# Designing a minibinder against an RTX toxin-activating acyltransferase

The target is an RTX toxin-activating lysine-acyltransferase from Burkholderiaceae, possibly a single domain of the protein. The site is mostly helical, combining a stretch near the N-terminus with residues from later in the chain.

Target sequence: MTTPTNTEQLARFAAEQAQRVIKKIPLLGPVSWLMMNNPSTRHAFFADLEWRVMPPLVLEQAKLYMKGEMPTAFVTWACLSEAVIERYMRPPFHLAPGDWKSGDQVFLIDLIAPYGGASEVLADLRQTALAGRVIHQVAPETSSSATVITV

Starting binder, 91 residues: MSEEDLSEEDREFLREKERQLDELLERLFKAAESGDEEELEEIAEELIEIMEEVMERFDIDVEELEEHPAYGNLNYKIAKVAANIMILEQQ

Structure prediction before any mutation:
């Protein structure tokens, strides 16, 4: 059982959450550039940034790869519950912000590498952020159905 | 970790708070356009009140609010509102 919290504590918490978002805003330029140059994402709506880009950035479930000032790849992953997996496999194949950290199963969501190097990105993830984890992906079968594969 | 402990009433309560956060953000942009500093202060206070109501309703602390998957949508919206307040206050 918890007691009512101090208003100052909540104000500090809110400020911390704000900083988590603000520090990711500068990454939107490089990410958008990669999406523009990638066939599977170049026709995405601007509004799609809110569900497929900002949540994983804020949660630190993303990596942006740079060579100097030049973006080369962007990858996102989600940690999903069984319930969320079942919803995600159906149209429109989206994740709500809270879905990204809903459970224990790791799913690769976006891997954007228009200049090549997708294999190297996956190798890096297996050595760093996703070490020791089985990585899944949703593979579309039709416009209304999908299956789960292991990457 | 899962949402299986939530009743339908619990889920509806959370959806209502999420809707209130959406409305708060809309009010924020209107207040910014008009330069209504008093409204901006009220919005910041209401953000805190929403968090207090959630924590009281589910008998949780700040750590559980931040970490538990059941509050993930809510937390994202809290962060978004708080970010816009902070940005606006620096203007």
């Amino acid at each position: 059982m918890t007691t009512p919290t101090n208003t100052e504590q909540l104000a500090r918490f809110a400020a911390e959450q704000a900083q988590r978002v603000i520090k990711k805003i500068p990454l939107l330029g490089p990410v958008s550039w990669l999406m523009m140059n990638n066939p599977s994402t170049r026709h995405a709506f601007f509004a799609d940034l809110e569900w497929r880009v900002m949540p994983p950035l804020v949660l630190e479930q993303a990596k942006l790869y740079m060579k100097g000032e030049m973006p080369t790849a962007f990858v996102t992953w989600a940690c999903l519950s069984e319930a969320v997996i079942e919803r995600y496999m159906r149209p429109p194949f989206h994740l709500a912000p809270g879905d990204w950290k809903s459970g224990d199963q790791v799913f690769l969501i976006d891997l954007i590498a228009p200049y090549g190097g997708a294999s190297e990105v996956l190798a890096d993830l297996r050595q760093t952020a996703l070490a020791g984890r089985v990585i899944h992906q949703v593979a579309p079968e039709t416009s209304s159905s999908a299956t789960v594969i292991t990457v | 970790m899962s949402e299986e402990d939530l009743s339908e009433e619990d889920r509806e309560f959370l959806r209502e708070k999420e809707r209130q956060l959406d409305e708060l953000l809309e009010r924020l942009f209107k207040a910014a356009e008009s330069g209504d500093e008093e409204e901006l202060e009220e919005i910041a206070e209401e953000l805190i009140e929403i968090m207090e109501e959630v924590m009281e309703r589910f008998d949780i602390d700040v750590e559980e609010l931040e970490e538990h998957p059941a509050y993930g949508n809510l937390n994202y919206k809290i962060a978004k509102v708080a970010a816009n307040i902070m940005i606006l206050e620096q203007q």

All structures and effects on binding described here come from computation, not experiment. Every mutation is made in the binder, and each design is compared with the best design so far, initially the starting binder.

## Ile60Asn and Pro69Ala

Do Ile60Asn and Pro69Ala make a better or a worse predicted binder?

Result: A worse one. Loop position 60 has no steady target contact with either side chain. In helix 4, Pro69 only grazes target Lys101 and Ser102, whereas Ala69 packs against Ser102. These contacts do not explain the decline, and both mutations are dropped.

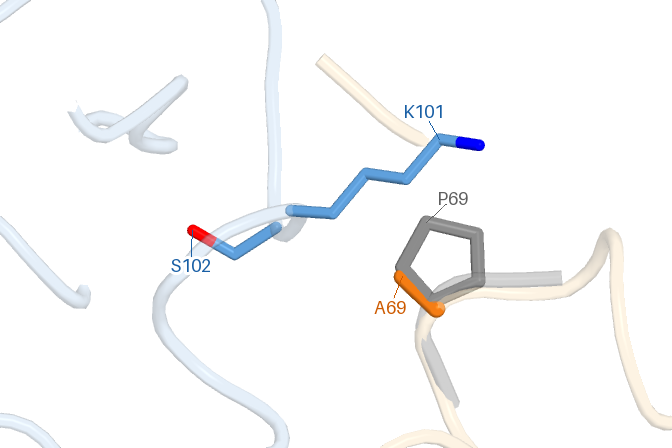
Pro69Ala beside target Lys101 and Ser102, with the old side chain gray, the new one orange and target residues blue. In every panel, a dashed line is a polar contact in that particular model; a bond that most other predictions lack is treated as absent in the text.

## Leu65Ile and Ala79Ile

Is the Leu65Ile, Ala79Ile variant predicted to bind better?

Result: No, far worse. Position 65 in helix 3 loses its faint contact with target Phe13. In helix 4, Ile79 keeps alanine's contact with target Gln17 and adds Val21, but binder Ala82 loses target Ala18. The branched side chain may hold the helices apart, though either mutation could be responsible. Neither is kept.

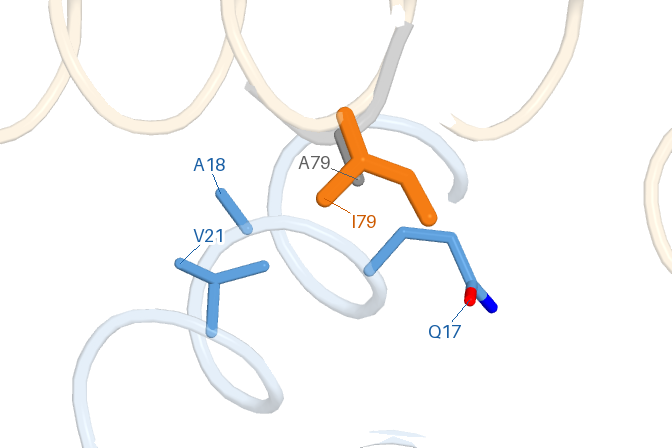
Ala79Ile with target Gln17, Ala18 and Val21.

## Glu66Met and Ala83Pro

Going by predicted binding, would I regret ordering Glu66Met with Ala83Pro?

Result: Probably; it gets far worse. Met66 in helix 3 keeps target Phe13 and adds Gln17, but gives up the salt bridge to Arg20. Pro83 retains alanine's contacts with target Ala18, Val21 and Ile22, while binder Met86 and Ile87 lose packing. Proline may distort helix 4, and the missing charge could also contribute. Both are discarded.

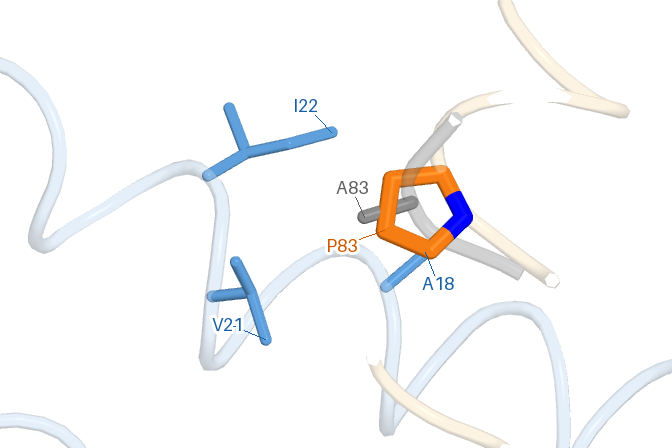
Ala83Pro with target Ala18, Val21 and Ile22.

## Ala83Val

Does Ala83Val alone improve or weaken predicted binding?

Result: It weakens it. Valine meets the same target residues as alanine, but binder Ala82 loses target Ala18, and binder Met86 loses Ala18 and Gln19. This suggests that the helices sit too close here for anything larger than a methyl group. Ala83 stays.

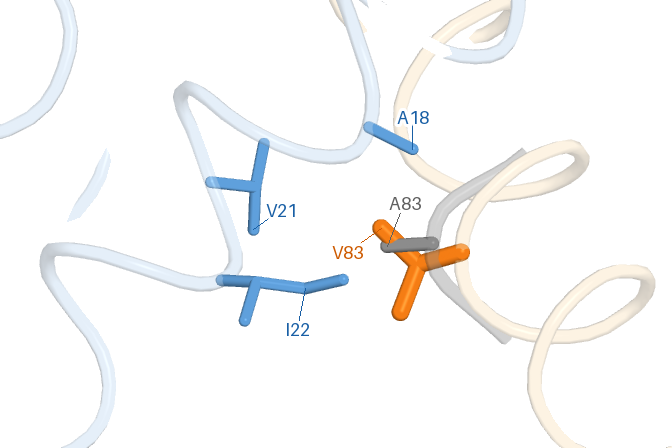
Ala83Val with target Ala18, Val21 and Ile22.

## Met55Ala

Is the Met55Ala variant predicted to be the better binder?

Result: No, it is comparable. Shortening this helix 2 side chain removes its contact with target Leu10. Binder Val62 now packs there, which may compensate. Met55 remains for now.

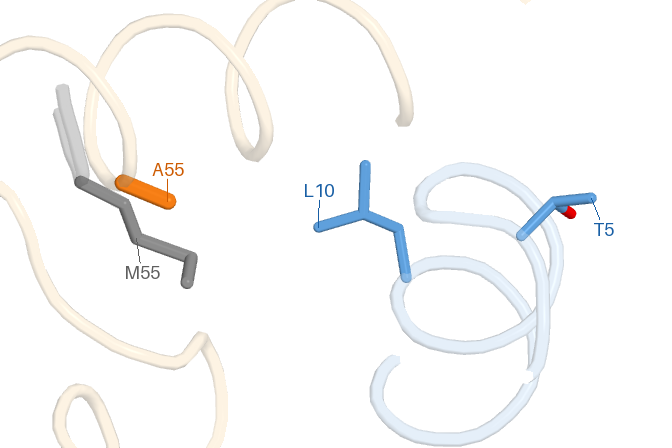
Met55Ala near target Thr5 and Leu10.

## Asn75Trp

Is Asn75Trp an order I would regret, judging by the prediction?

Result: No, it improves predicted binding. Asn75 in helix 4 has no steady target contact. Trp75 hydrogen-bonds to target Gln17 and packs against Gln17, Arg20, Val58 and Leu59. The indole ring probably covers unused hydrophobic surface while offering a hydrogen-bond donor. Although binder Tyr76 loses its contacts with target Glu50, this becomes the best design so far.

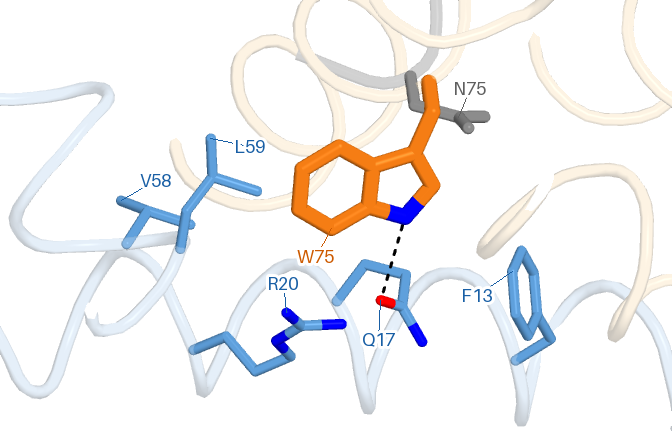
Asn75Trp among target Phe13, Gln17, Arg20, Val58 and Leu59.

## Met55Glu

Does Met55Glu make the modelled binder better or worse?

Result: Neither; it stays comparable. Glutamate trades packing on target Leu10 for a hydrogen bond to Asn6. As with alanine, the methionine contact appears dispensable. The mutation is not kept.

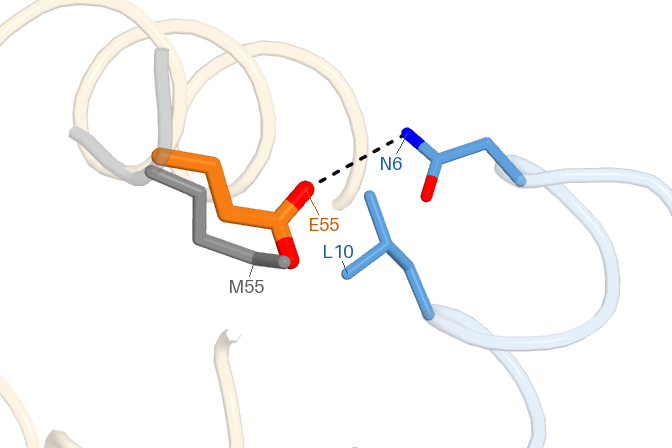
Met55Glu with target Asn6 and Leu10.

## Ala82Leu and Ala83Glu

Is the Ala82Leu, Ala83Glu variant predicted to bind better?

Result: No, far worse, and its placement on the target is too uncertain to assign contacts. The original alanines lie against target Ala14, Ala18, Val21 and Ile22. Extra bulk and a charge plausibly disrupt this close, nonpolar fit, but their effects cannot be separated. Both alanines stay.

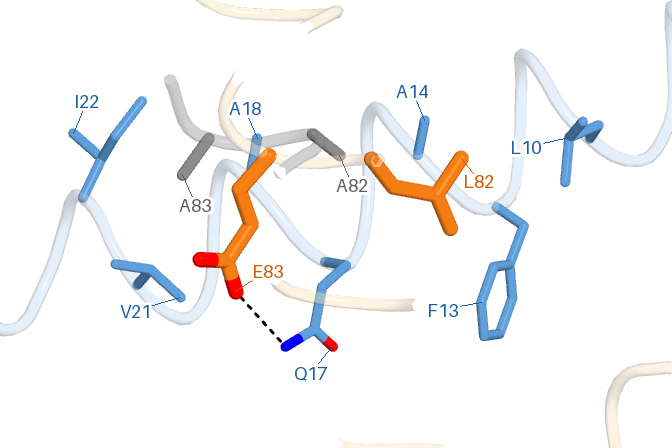
Ala82Leu and Ala83Glu with target residues including Ala14, Ala18, Val21 and Ile22.

## Glu56Ile and Gly72Ala

Would I regret ordering Glu56Ile with Gly72Ala?

Result: Not really; predicted binding is essentially unchanged. Position 56 in helix 2 makes no steady target contact before or after. In helix 4, Gly72 only brushes target Gly98, whereas alanine's methyl packs against Gly98 and Lys101. The added contact brings no net gain, and neither mutation is kept.

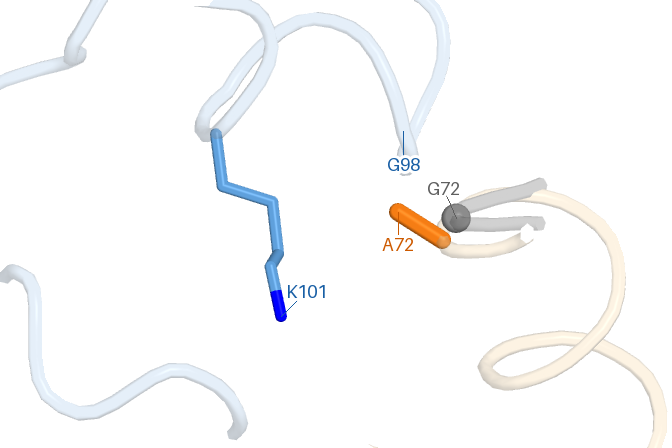
Gly72Ala beside target Gly98 and Lys101.

## Met86Ile

Is Met86Ile expected to give a better or a worse binder?

Result: Neither. Near the end of helix 4, isoleucine keeps methionine's packing on target Ala15 and Ile22 but loses Ala18 and Gln19. A shorter hydrophobic side chain seems sufficient here. Met86 is retained.

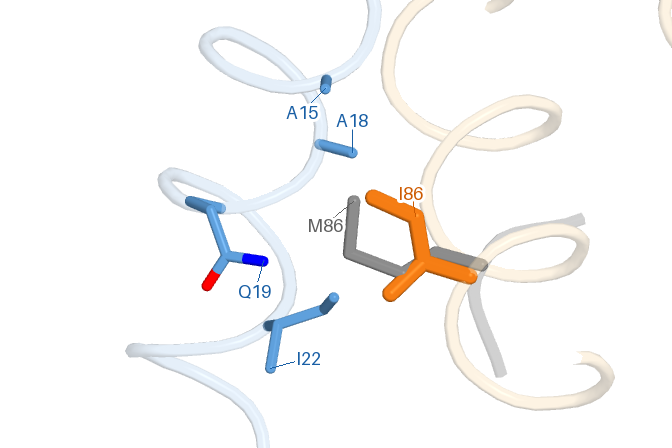
Met86Ile with target Ala15, Ala18, Gln19 and Ile22.

## Asn73Asp and Trp75Glu

Is the Asn73Asp, Trp75Glu variant predicted to be the better binder?

Result: No, it is worse. Asp73 lacks asparagine's side-chain donor, and the hydrogen bond to the backbone of target Gly98 disappears. Glu75 forms salt bridges with target Arg20 and Lys101 and still touches Leu59, but loses Gln17 and Val58. The new charge pairs apparently cannot offset the combined losses. Asn73 and Trp75 stay.

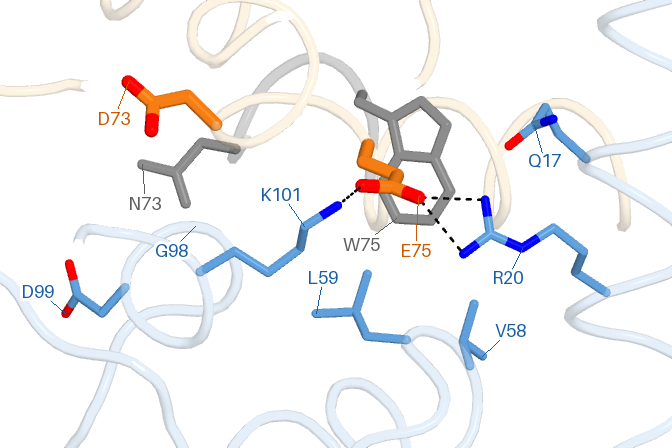
Asn73Asp and Trp75Glu with target residues including Gln17, Arg20, Val58, Leu59, Gly98 and Lys101.

## Tyr76Gln and Ala79Val

Does the prediction suggest I would regret ordering Tyr76Gln with Ala79Val?

Result: Probably; predicted binding gets far worse. Tyr76 in helix 4 packs against target Pro55, Val58 and Pro97. Glutamine keeps only Pro97, adding a hydrogen bond to the backbone of Glu50. Val79 reaches target Val21 as well as Gln17, while binder Asn73 and Trp75 lose their hydrogen bonds. Both the missing ring and crowding at 79 are plausible causes. Neither mutation is kept.

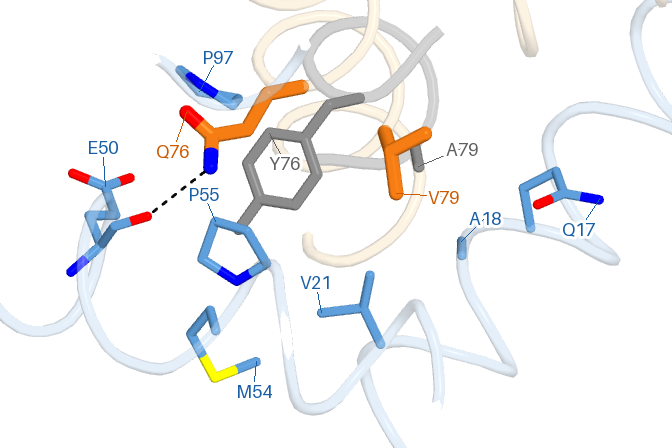
Tyr76Gln and Ala79Val with target residues including Gln17, Val21, Glu50, Pro55 and Pro97.

## Met55Val and Tyr76Trp

Do Met55Val and Tyr76Trp make a better or a worse predicted binder?

Result: A better one. Val55 makes only faint contact with target Leu10. Trp76 keeps tyrosine's packing on target Pro55, Val58 and Pro97, adds Met54 and Glu50, and hydrogen-bonds to Glu50. Binder Trp75 gives up packing on target Gln17 and Arg20. Since earlier mutations at 55 make little difference, the larger ring is the likelier cause, though it is not tested alone. Both mutations enter the best design so far.

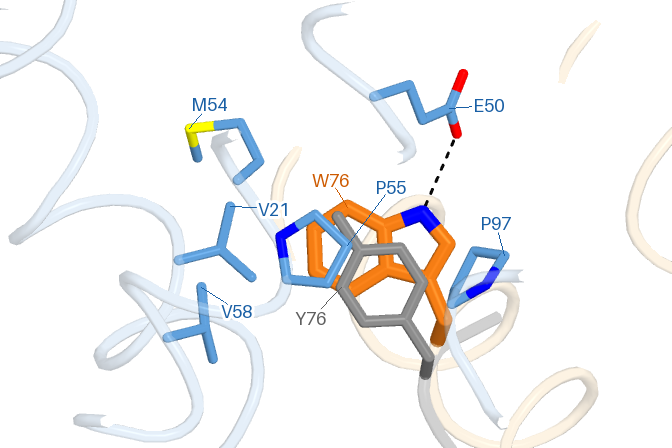
Tyr76Trp with target residues including Glu50, Met54, Pro55, Val58 and Pro97.

## Glu56Tyr

Is the Glu56Tyr variant predicted to bind better?

Result: No, about the same. Glu56 has no steady target contact, whereas tyrosine reaches far enough to hydrogen-bond to target Asn6. Such a peripheral bond may be worth little in competition with water. Glu56 stays.

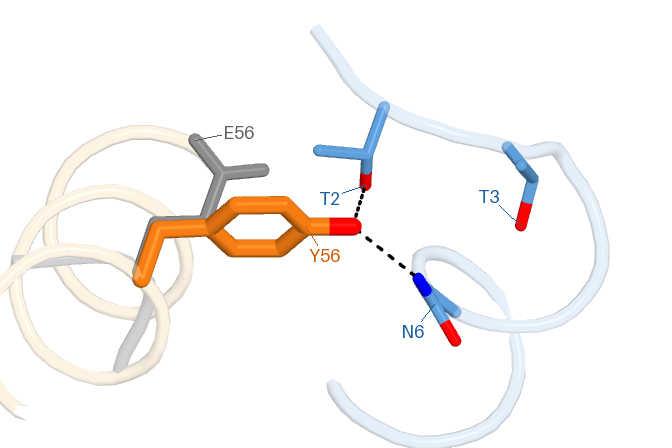
Glu56Tyr near target Thr2, Thr3 and Asn6.

## Ala79Ser

Is Ala79Ser something I would regret ordering?

Result: Not really; predicted binding holds steady. Both side chains only graze target Gln17, Ala18 and Val21. Alongside the isoleucine and valine designs, this suggests that size matters more than polarity here. Ala79 is retained.

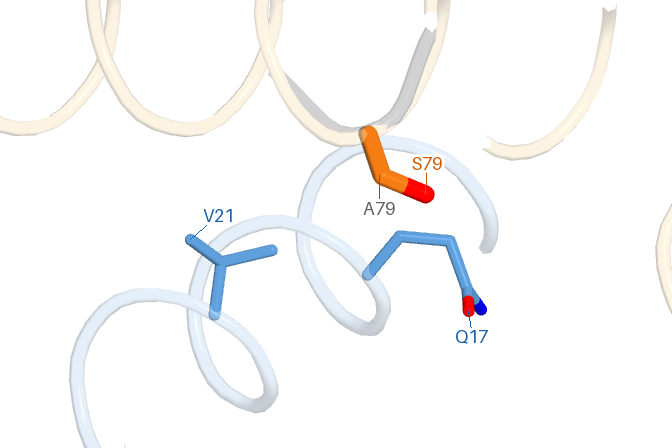
Ala79Ser beside target Gln17 and Val21.

## Leu65Tyr and Pro69Gln

Do Leu65Tyr and Pro69Gln improve or weaken predicted binding?

Result: Neither; it stays comparable. Tyr65 packs against target Phe13, as leucine now does. Gln69 keeps proline's contact with target Ser102 and adds a hydrogen bond to Asp99. Binder Trp76 loses target Pro55 and Val58, which may cancel any gain. Neither mutation is kept.

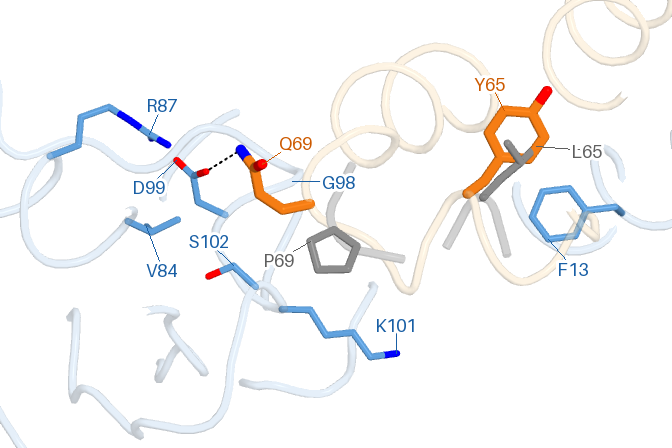
Leu65Tyr and Pro69Gln with target residues including Phe13, Asp99 and Ser102.

## The final design

The best design overall carries Met55Val, Asn75Trp and Tyr76Trp. It is predicted to bind better than the starting binder, and its interface is modelled with confidence.

Final sequence: MSEEDLSEEDREFLREKERQLDELLERLFKAAESGDEEELEEIAEELIEIMEEVVERFDIDVEELEEHPAYGNLWWKIAKVAANIMILEQQ

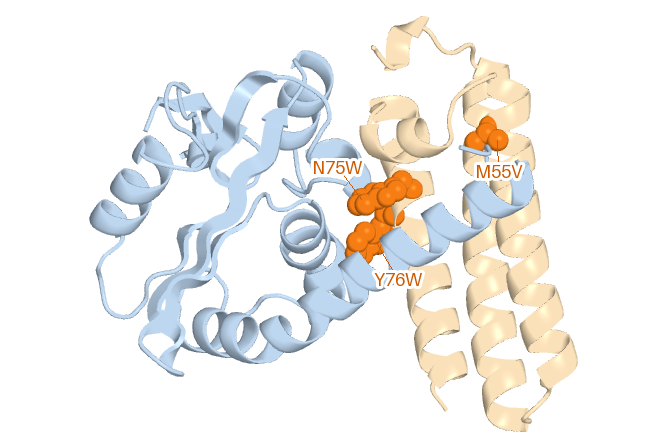
The whole final complex, with the target pale blue, the binder pale orange and side chains that differ from the start as orange spheres.

## What this target wants from a binder

The predictions favor large aromatic side chains with hydrogen-bond donors in helix 4. Binder Trp75 covers target Phe13, Val58 and Leu59 and bonds to Gln17. Binder Trp76 covers target Met54, Pro55, Val58 and Pro97 and bonds to Glu50.

Further along that helix, they favor small residues: alanine or serine at 79, and alanine at 82 and 83, with the clearest evidence at 83. Methionine or isoleucine at 86, together with Ile87, supplies hydrophobic packing on target Ile22.

The final model also places binder Ile48, Met51, Glu52, Val62 and Leu65 around target Leu10 and Phe13. Polar links join binder Glu66 to target Arg20 and Lys101, binder Asn73 to the target Gly98 backbone, and binder Lys80 to target Glu50. None of these is tested alone.

The predictions argue against bulk at 79, 82 or 83, proline or charge at 83, and swapping the rings at 75 and 76 for smaller polar groups, although most of that evidence comes from paired mutations. Positions 55 and 56 tolerate varied side chains, and their hydrogen bonds to target Asn6 bring no clear predicted gain.